The target is regulatory protein RecX from a Crocinitomicaceae bacterium.

Target sequence: MEWKEKIRHWCARCERSRSETKSKLNSLIASPREADEFLEILEKEGFINEERFMRAFIHDHFKLKNWGPRKLYHALLKKGCESHQIEENLALITPKEVRNALNQTIALRFTLYPDEHKTHRERLIRYLQNRGYTLDNILSALSRL

Starting minibinder sequence: MTKEEFQEIQIIIAIIIARFLKETGGEYTEEIADKLMDFVQERLAQIYREKRYEKMGPPPKRR

Computed backbone of the complex, before any changes:
Amino acid sequence: MEWKEKIRHWCARCERSRSETKSKLNSLIASPREADEFLEILEKEGFINEERFMRAFIHDHFKLKNWGPRKLYHALLKKGCESHQIEENLALITPKEVRNALNQTIALRFTLYPDEHKTHRERLIRYLQNRGYTLDNILSALSRL
Amino acid sequence: MTKEEFQEIQIIIAIIIARFLKETGGEYTEEIADKLMDFVQERLAQIYREKRYEKMGPPPKRR
Repeated sequence: MEWKEKIRHWCARCERSRSETKSKLNSLIASPREADEFLEILEKEGFINEERFMRAFIHDHFKLKNWGPRKLYHALLKKGCESHQIEENLALITPKEVRNALNQTIALRFTLYPDEHKTHRERLIRYLQNRGYTLDNILSALSRL
Repeated sequence: MTKEEFQEIQIIIAIIIARFLKETGGEYTEEIADKLMDFVQERLAQIYREKRYEKMGPPPKRR
């Protein structure tokens, strides 16, 4: 199988970041220059698109796993996305959506540790901060319990 | 798998893990339980993505 067909199929399976695709190409071919040239071809053909990747990433991690905005930001940086573009995409998440995702995170947490907001409040706050939520949002959500 | 099924499955697993914590008296720490929930979420998200792409098929080539 030709490596060009292999990489196109691999990109078609899910949205891929530019950085991830470059790494995959370097694993398939020995010439870094040829890999860089084909990366541009894939982008022009629409097999990869960084904006599309970020939107898919946010959908998968915010809507499904309820990651807060700070965790989403740092994870996208680690994927090689540009900081300004990340901020623009995260700004599309409304404050209401953030509150709803935080409430769902707390509800799932209480399945594991009932009454954690009373018995281990500092541990719960630290957990929610590590899930990417701001202290202000966390304290507001806990005050309504 | 739907988003609703994703949510239902993770709750069921959290209930099982919570029962395990109660019955073992903490021999396997809360740290282990937290890691297990992270693995569950990651695996369910992978399954969700795979099912979505199977349903949609490859994206059409841009003109």

All structures and binding effects described here are computed predictions, not measurements.

## Candidate 1

Changing binder glutamate 30 to leucine and glutamine 41 to tyrosine is predicted to be strongly unfavorable for binding. In the starting design, which remains the parent sequence, Glu30 forms a salt bridge with target Arg123, and Gln41 hydrogen-bonds to target Arg131. The candidate cannot be placed reliably, and the two effects cannot be separated.

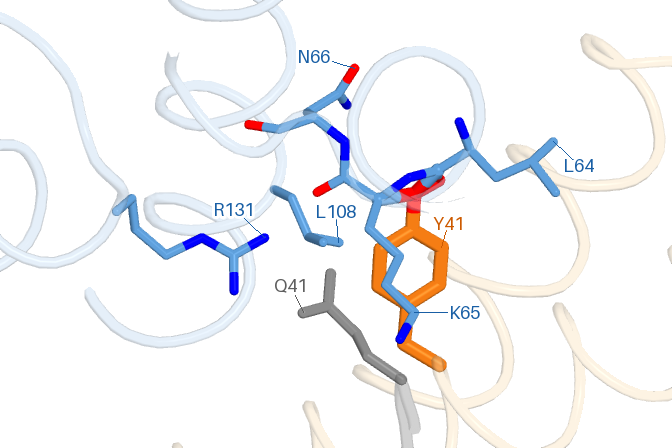
Glutamine 41 (old side chain, gray) to tyrosine (new, orange), with target residues in blue, including Lys65 and Arg131. Only one of the repeated predictions is pictured each time, with dashes for its possible hydrogen bonds; the text counts only contacts that most of the models share.

## Candidate 2

Against the parent sequence, glutamine 7 to asparagine is predicted to leave binding about unchanged. The shorter amide loses a hydrogen bond to target Gln104 and finds no lasting partner, suggesting that this bond contributes little. The substitution is not kept.

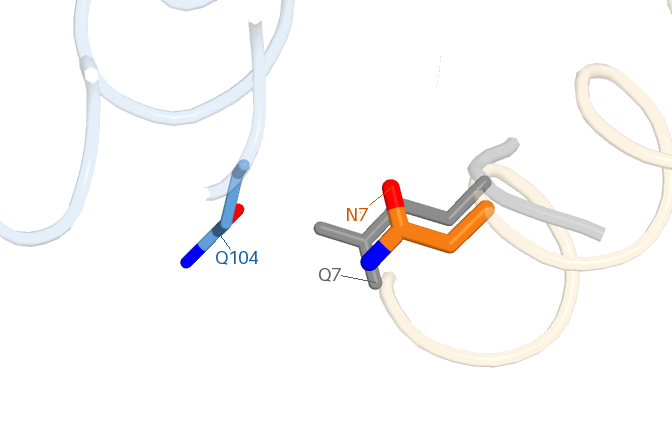
Glutamine 7 to asparagine, with target Gln104.

## Candidate 3

With glutamine 41 changed to glutamate, the binder is predicted to outperform the parent sequence. The hydrogen bond to target Arg131 becomes a salt bridge, and the side chain also rests against target Lys65. Glutamate adds negative charge at the same length, which probably suits these basic neighbors. This candidate becomes the parent sequence.

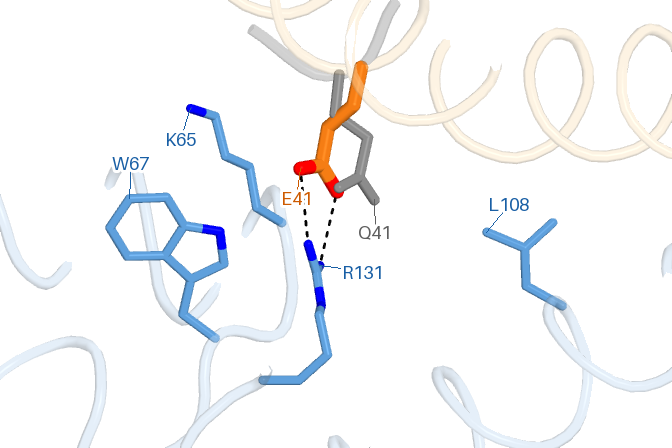
Glutamine 41 to glutamate, with target Lys65, Trp67 and Arg131.

## Candidate 4

Set against the parent sequence, the leucine 21 to tryptophan candidate shows far inferior modelled binding. Leucine only grazes target Leu112 and Tyr113, whereas tryptophan lies against Tyr113. That closer contact does not explain the loss. Leucine stays.

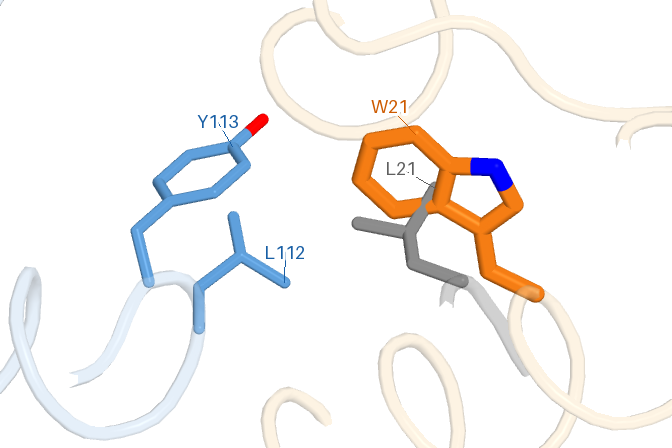
Leucine 21 to tryptophan, with target Leu112 and Tyr113.

## Candidate 5

On changing glutamate 41 to aspartate, predicted affinity falls sharply, and no dependable bound structure emerges. Aspartate keeps the charge but is one methylene shorter, so it may fail to reach target Arg131 as glutamate does. Charge alone appears insufficient, and Glu41 is retained.

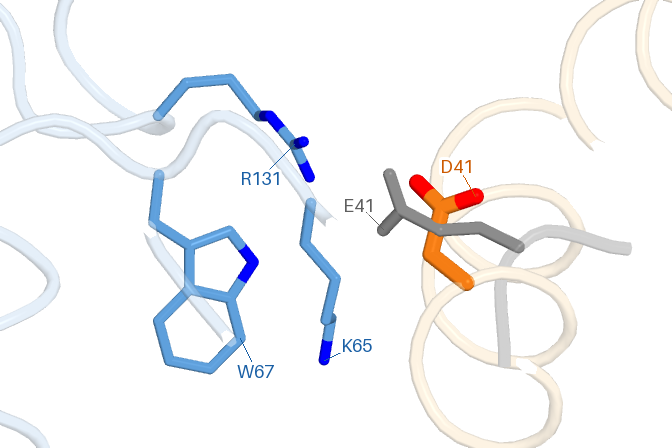
Glutamate 41 to aspartate, with target Lys65, Trp67 and Arg131.

## Candidate 6

The candidate combining glutamine 7 to aspartate with lysine 61 to arginine is expected to bind about as tightly as the parent sequence. Asp7 loses the hydrogen bond to target Gln104. In the binder's tail, Lys61 has a salt bridge to target Glu15 and hydrogen bonds to the target backbone at Cys11 and Cys14, while Arg61 only brushes target Glu45 and Phe47. Those bonds may be worth little, or leaving the like charge of target Arg52 may compensate. Neither substitution is kept.

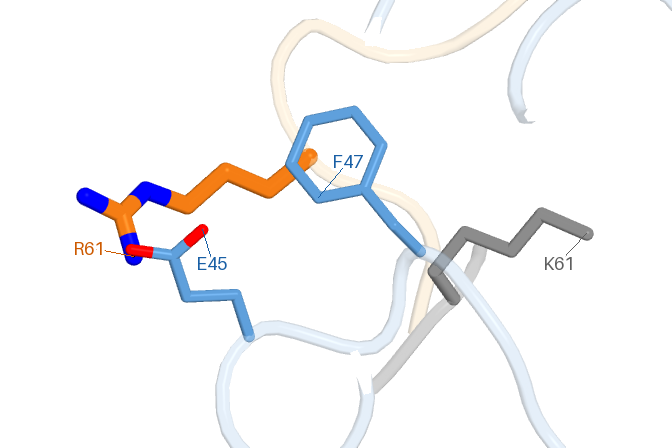
Lysine 61 to arginine, with target Glu45 and Phe47 and the old binder overlaid on the new pose.

## Candidate 7

Aspartate 34 to glutamate has an unfavorable predicted effect on binding. Both acids form a salt bridge with target Arg109 and a hydrogen bond with target Tyr113. However, binder Glu30 loses its backbone hydrogen bond to that tyrosine, and binder Met37 loses contact with target Leu108. The extra length may displace the binder's second helix, and aspartate stays.

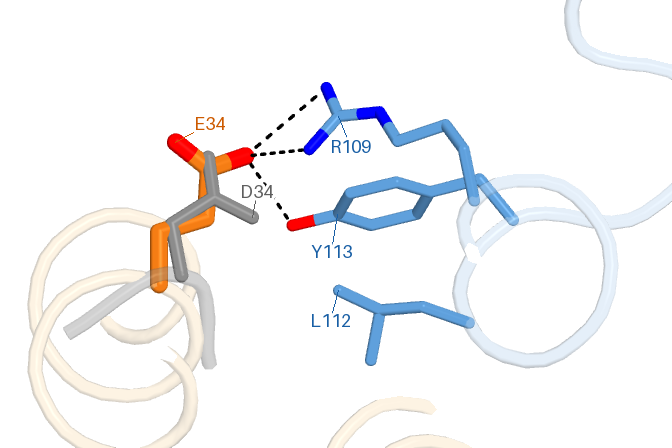
Aspartate 34 to glutamate, with target Arg109, Leu112 and Tyr113.

## Candidate 8

Relative to the parent sequence, lysine 3 to valine is predicted to make a better binder. Lysine hydrogen-bonds to the backbone of target Lys63. Valine instead sits against target Leu64, while binder Gln7 takes up a bond to that same backbone. The gain plausibly comes from adding nonpolar contact while keeping the backbone paired. Val3 is carried forward.

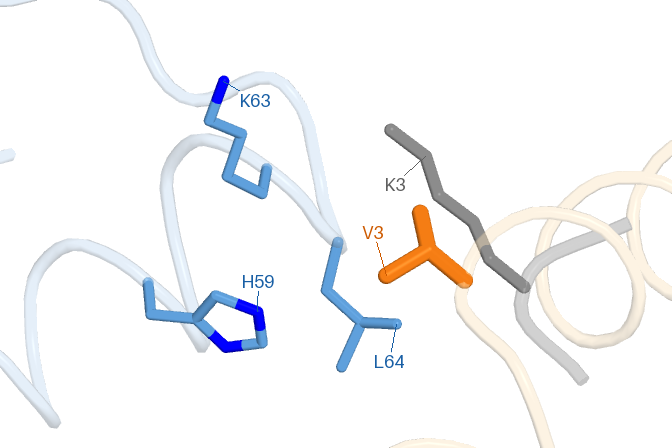
Lysine 3 to valine, with target His59, Lys63 and Leu64.

## Candidate 9

With phenylalanine 6 to aspartate and alanine 33 to valine, the binder is predicted to fall far short of the parent sequence, and its placement becomes uncertain. Phe6 covers target Leu64, while Ala33 lies at the edge of target Tyr113. Putting a charge beside leucine is a likely cost, although the bulkier valine could also contribute. Both are discarded.

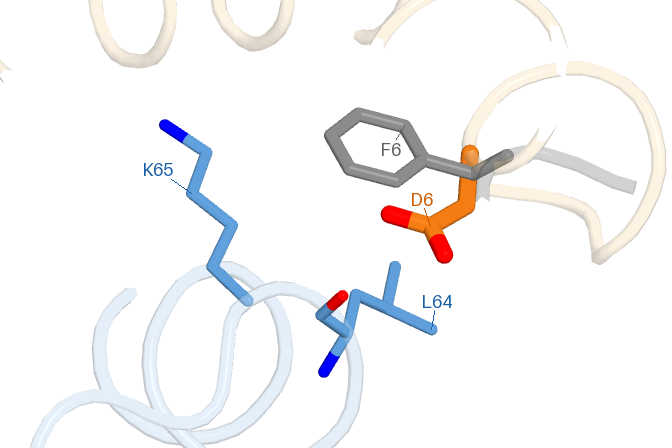
Phenylalanine 6 to aspartate, with target Leu64 and Lys65.

## Candidate 10

The lysine 61 to proline candidate is essentially indistinguishable from the parent sequence in computed binding. Proline turns a glancing contact with target Phe47 into a fuller one, without evident benefit. This tail position seems tolerant, and lysine remains.

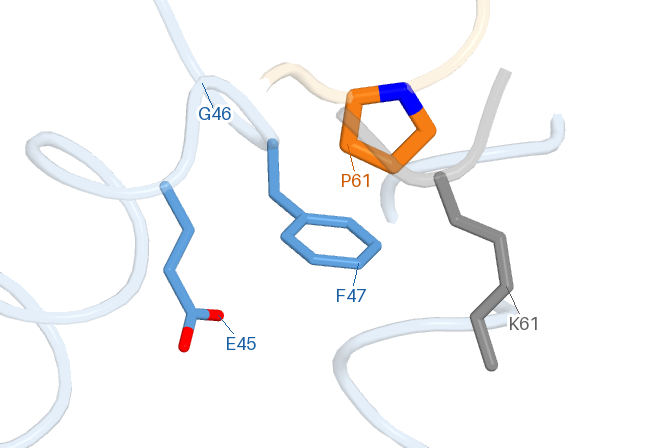
Lysine 61 to proline, with target Glu45, Gly46 and Phe47 and the old binder overlaid on the new pose.

## Candidate 11

With aspartate 34 to proline and tyrosine 48 to leucine, predicted affinity drops steeply, leaving no trustworthy model of the complex. The substitutions remove the acid that binds target Arg109 and Tyr113 and the ring that meets target His59 and Leu64. Proline may also distort the second helix, since it lacks a backbone hydrogen-bond donor. Either change could be responsible, and neither is kept.

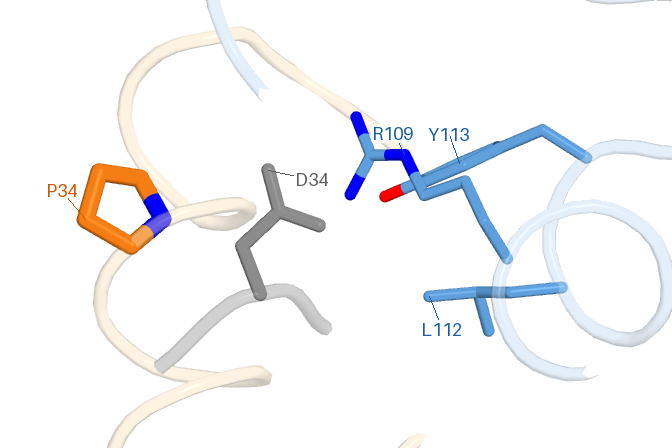
Aspartate 34 to proline, with target Arg109 and Tyr113 and the candidate overlaid on the earlier pose.

## Candidate 12

The alanine 14 to leucine candidate is expected to bind far less tightly than the parent sequence. Alanine, on the first helix, fits directly against target Thr111. Leucine probably needs more room than this spot allows, though there is no reliable complex to confirm crowding. Alanine stays.

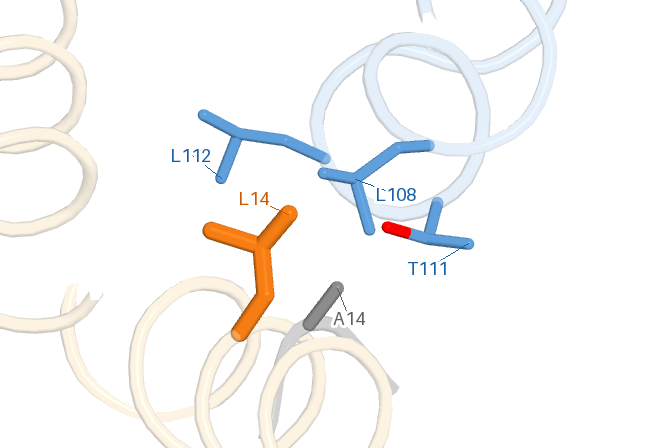
Alanine 14 to leucine, with target Leu108, Thr111 and Leu112.

## Candidate 13

Together, glutamate 41 to lysine and arginine 62 to lysine are predicted to be highly unfavorable for binding, and the bound arrangement is unresolved. Binder Arg62 only skims target Glu45 and Gly46, whereas position 41 faces target Lys65 and Arg131. Charge repulsion there is the likelier cause, although it is not isolated. The parent sequence stands.

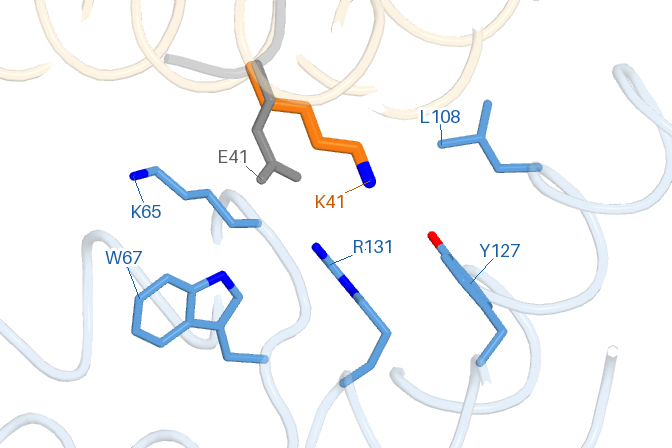
Glutamate 41 to lysine, with target Lys65, Tyr127 and Arg131.

## Candidate 14

Alanine 33 to glycine with proline 60 to histidine is predicted to give a better binder than the parent sequence. Pro60 has no persistent partner, but His60 touches target Gly46 and Phe47 and forms a backbone-to-backbone hydrogen bond with that glycine. Gly33 makes little contact itself, yet nearby binder Met37 regains target Leu112, and binder Asp34 adds a backbone hydrogen bond to target Tyr113. Either site could supply the gain, and both substitutions are carried forward.

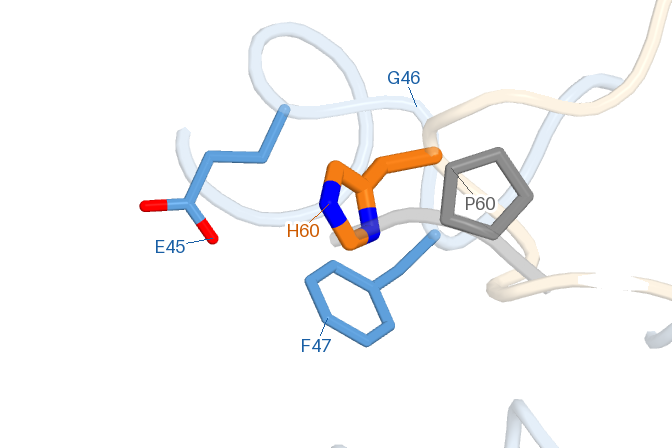
Proline 60 to histidine, with target Gly46 and Phe47 and the old binder overlaid on the new pose.

## Candidate 15

Given glutamine 7 to asparagine and tyrosine 53 to tryptophan, the binder is predicted to underperform the parent sequence. Asn7 loses hydrogen bonds to the target backbone at Lys63 and Leu64. Trp53 keeps target Arg13 and bonds to the backbone of target Ala12, but leaves target Cys14 and Glu15, and the tail loses backbone bonds. Asparagine was neutral earlier, when Gln7 had a different partner, so tryptophan cannot take sole blame. Neither is kept.

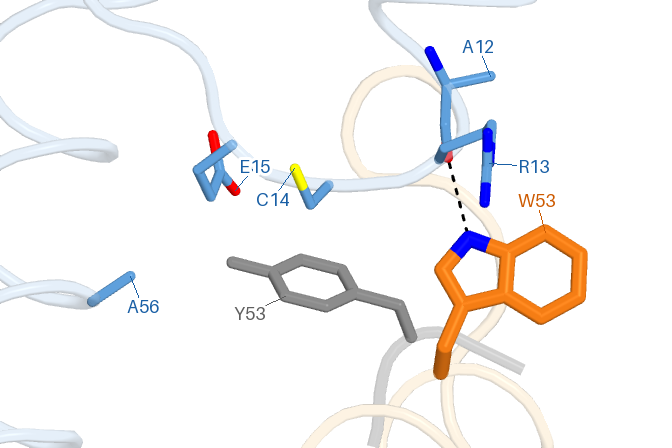
Tyrosine 53 to tryptophan, with target Ala12, Arg13, Cys14 and Glu15.

## Candidate 16

Compared with the parent sequence, the glutamate 41 to isoleucine candidate has greatly inferior computed binding. Isoleucine still touches target Lys65 but cannot form the salt bridge with target Arg131, and backbone bonds in the tail also disappear. Nonpolar contact apparently cannot replace the charge pair, and glutamate stays.

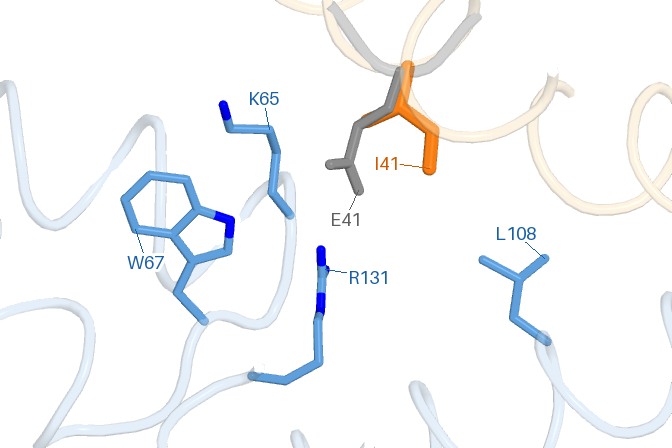
Glutamate 41 to isoleucine, with target Lys65, Leu108 and Arg131.

## Candidate 17

With glutamate 30 to phenylalanine and tyrosine 53 to phenylalanine, predicted affinity rises. Phe30 gives up the salt bridge to target Arg123 but spreads across target Tyr113, Glu116, His120 and Arg123, keeping its backbone hydrogen bond. Phe53 retains target Arg13, while binder Pro59 takes over target Cys14 and Glu15. Broad aromatic contact at position 30 may outweigh the lost charge pair, though neither substitution is tested alone. Both enter the parent sequence.

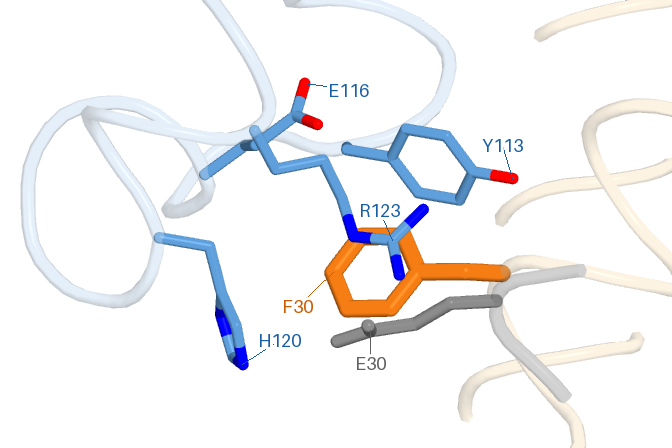
Glutamate 30 to phenylalanine, with target Tyr113, Glu116, His120 and Arg123.

## Candidate 18

The candidate carrying isoleucine 11 to phenylalanine and alanine 45 to methionine is expected to bind about as tightly as the parent sequence. Both original residues make only marginal contact. Phe11 settles against target Ala107, Leu108 and Thr111, and Met45 against target Asp60, Leu64 and Lys65. The contacts do not explain why this brings no gain, and neither substitution is adopted.

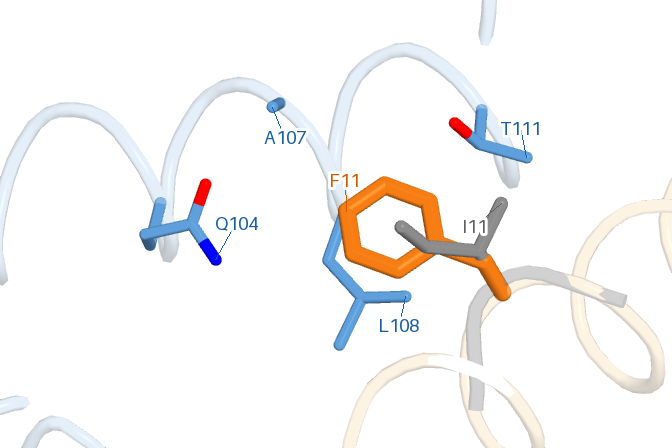
Isoleucine 11 to phenylalanine, with target Ala107, Leu108 and Thr111.

## Candidate 19

Alanine 18 to histidine is predicted to be neutral for binding. Histidine keeps alanine's contact with target Leu112, hydrogen-bonds to its backbone and reaches target Pro114. The cost of stripping water from a polar ring may offset these additions. Alanine remains.

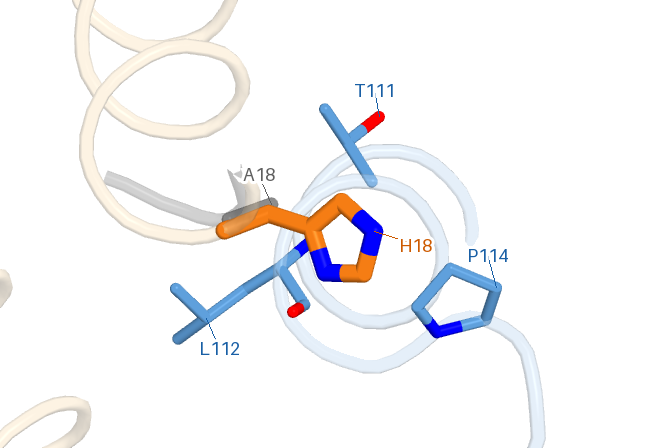
Alanine 18 to histidine, with target Thr111, Leu112 and Pro114.

## The resulting design

Candidate 17 is the best overall, with far better predicted binding than the start. It carries lysine 3 to valine, glutamate 30 to phenylalanine, alanine 33 to glycine, glutamine 41 to glutamate, tyrosine 53 to phenylalanine and proline 60 to histidine.

Final sequence: MTVEEFQEIQIIIAIIIARFLKETGGEYTFEIGDKLMDFVEERLAQIYREKRFEKMGPPHKRR

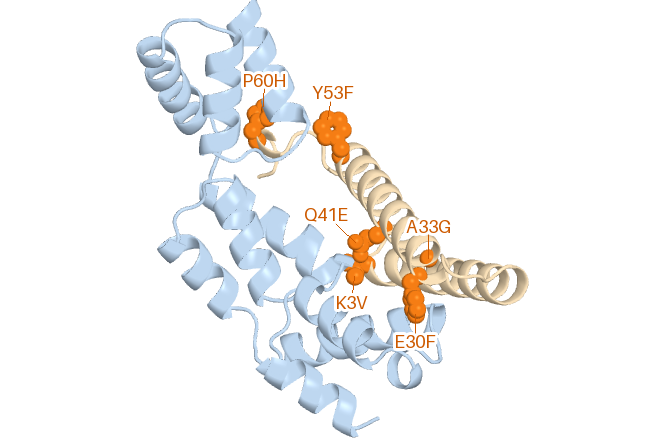
The final complex, with the target pale blue, the binder pale orange and side chains that differ from the start as orange spheres.

## What this target wants

The predictions favor acids of specific length on the binder's second helix: glutamate at 41 for target Arg131, and aspartate at 34 for target Arg109 and Tyr113. Around them they favor nonpolar contact. Binder Val3, Phe6 and Tyr48 surround target Leu64, whose backbone bonds to binder Gln7. Binder Ile17, Ala18 and Met37 cover target Leu112, and a small residue at 14 fits against target Thr111. Phe30 with Phe53, and Gly33 with His60, are supported only as pairs.

The predictions argue against a shorter or nonpolar residue at binder position 41, a longer acid at 34, leucine at 14 and tryptophan at 21. Paired substitutions also cast doubt on positive charge at 41, aspartate at 6 and proline at 34. Extra contact at 11, 18, 45 or 61 is tolerated but brings no predicted gain in binding.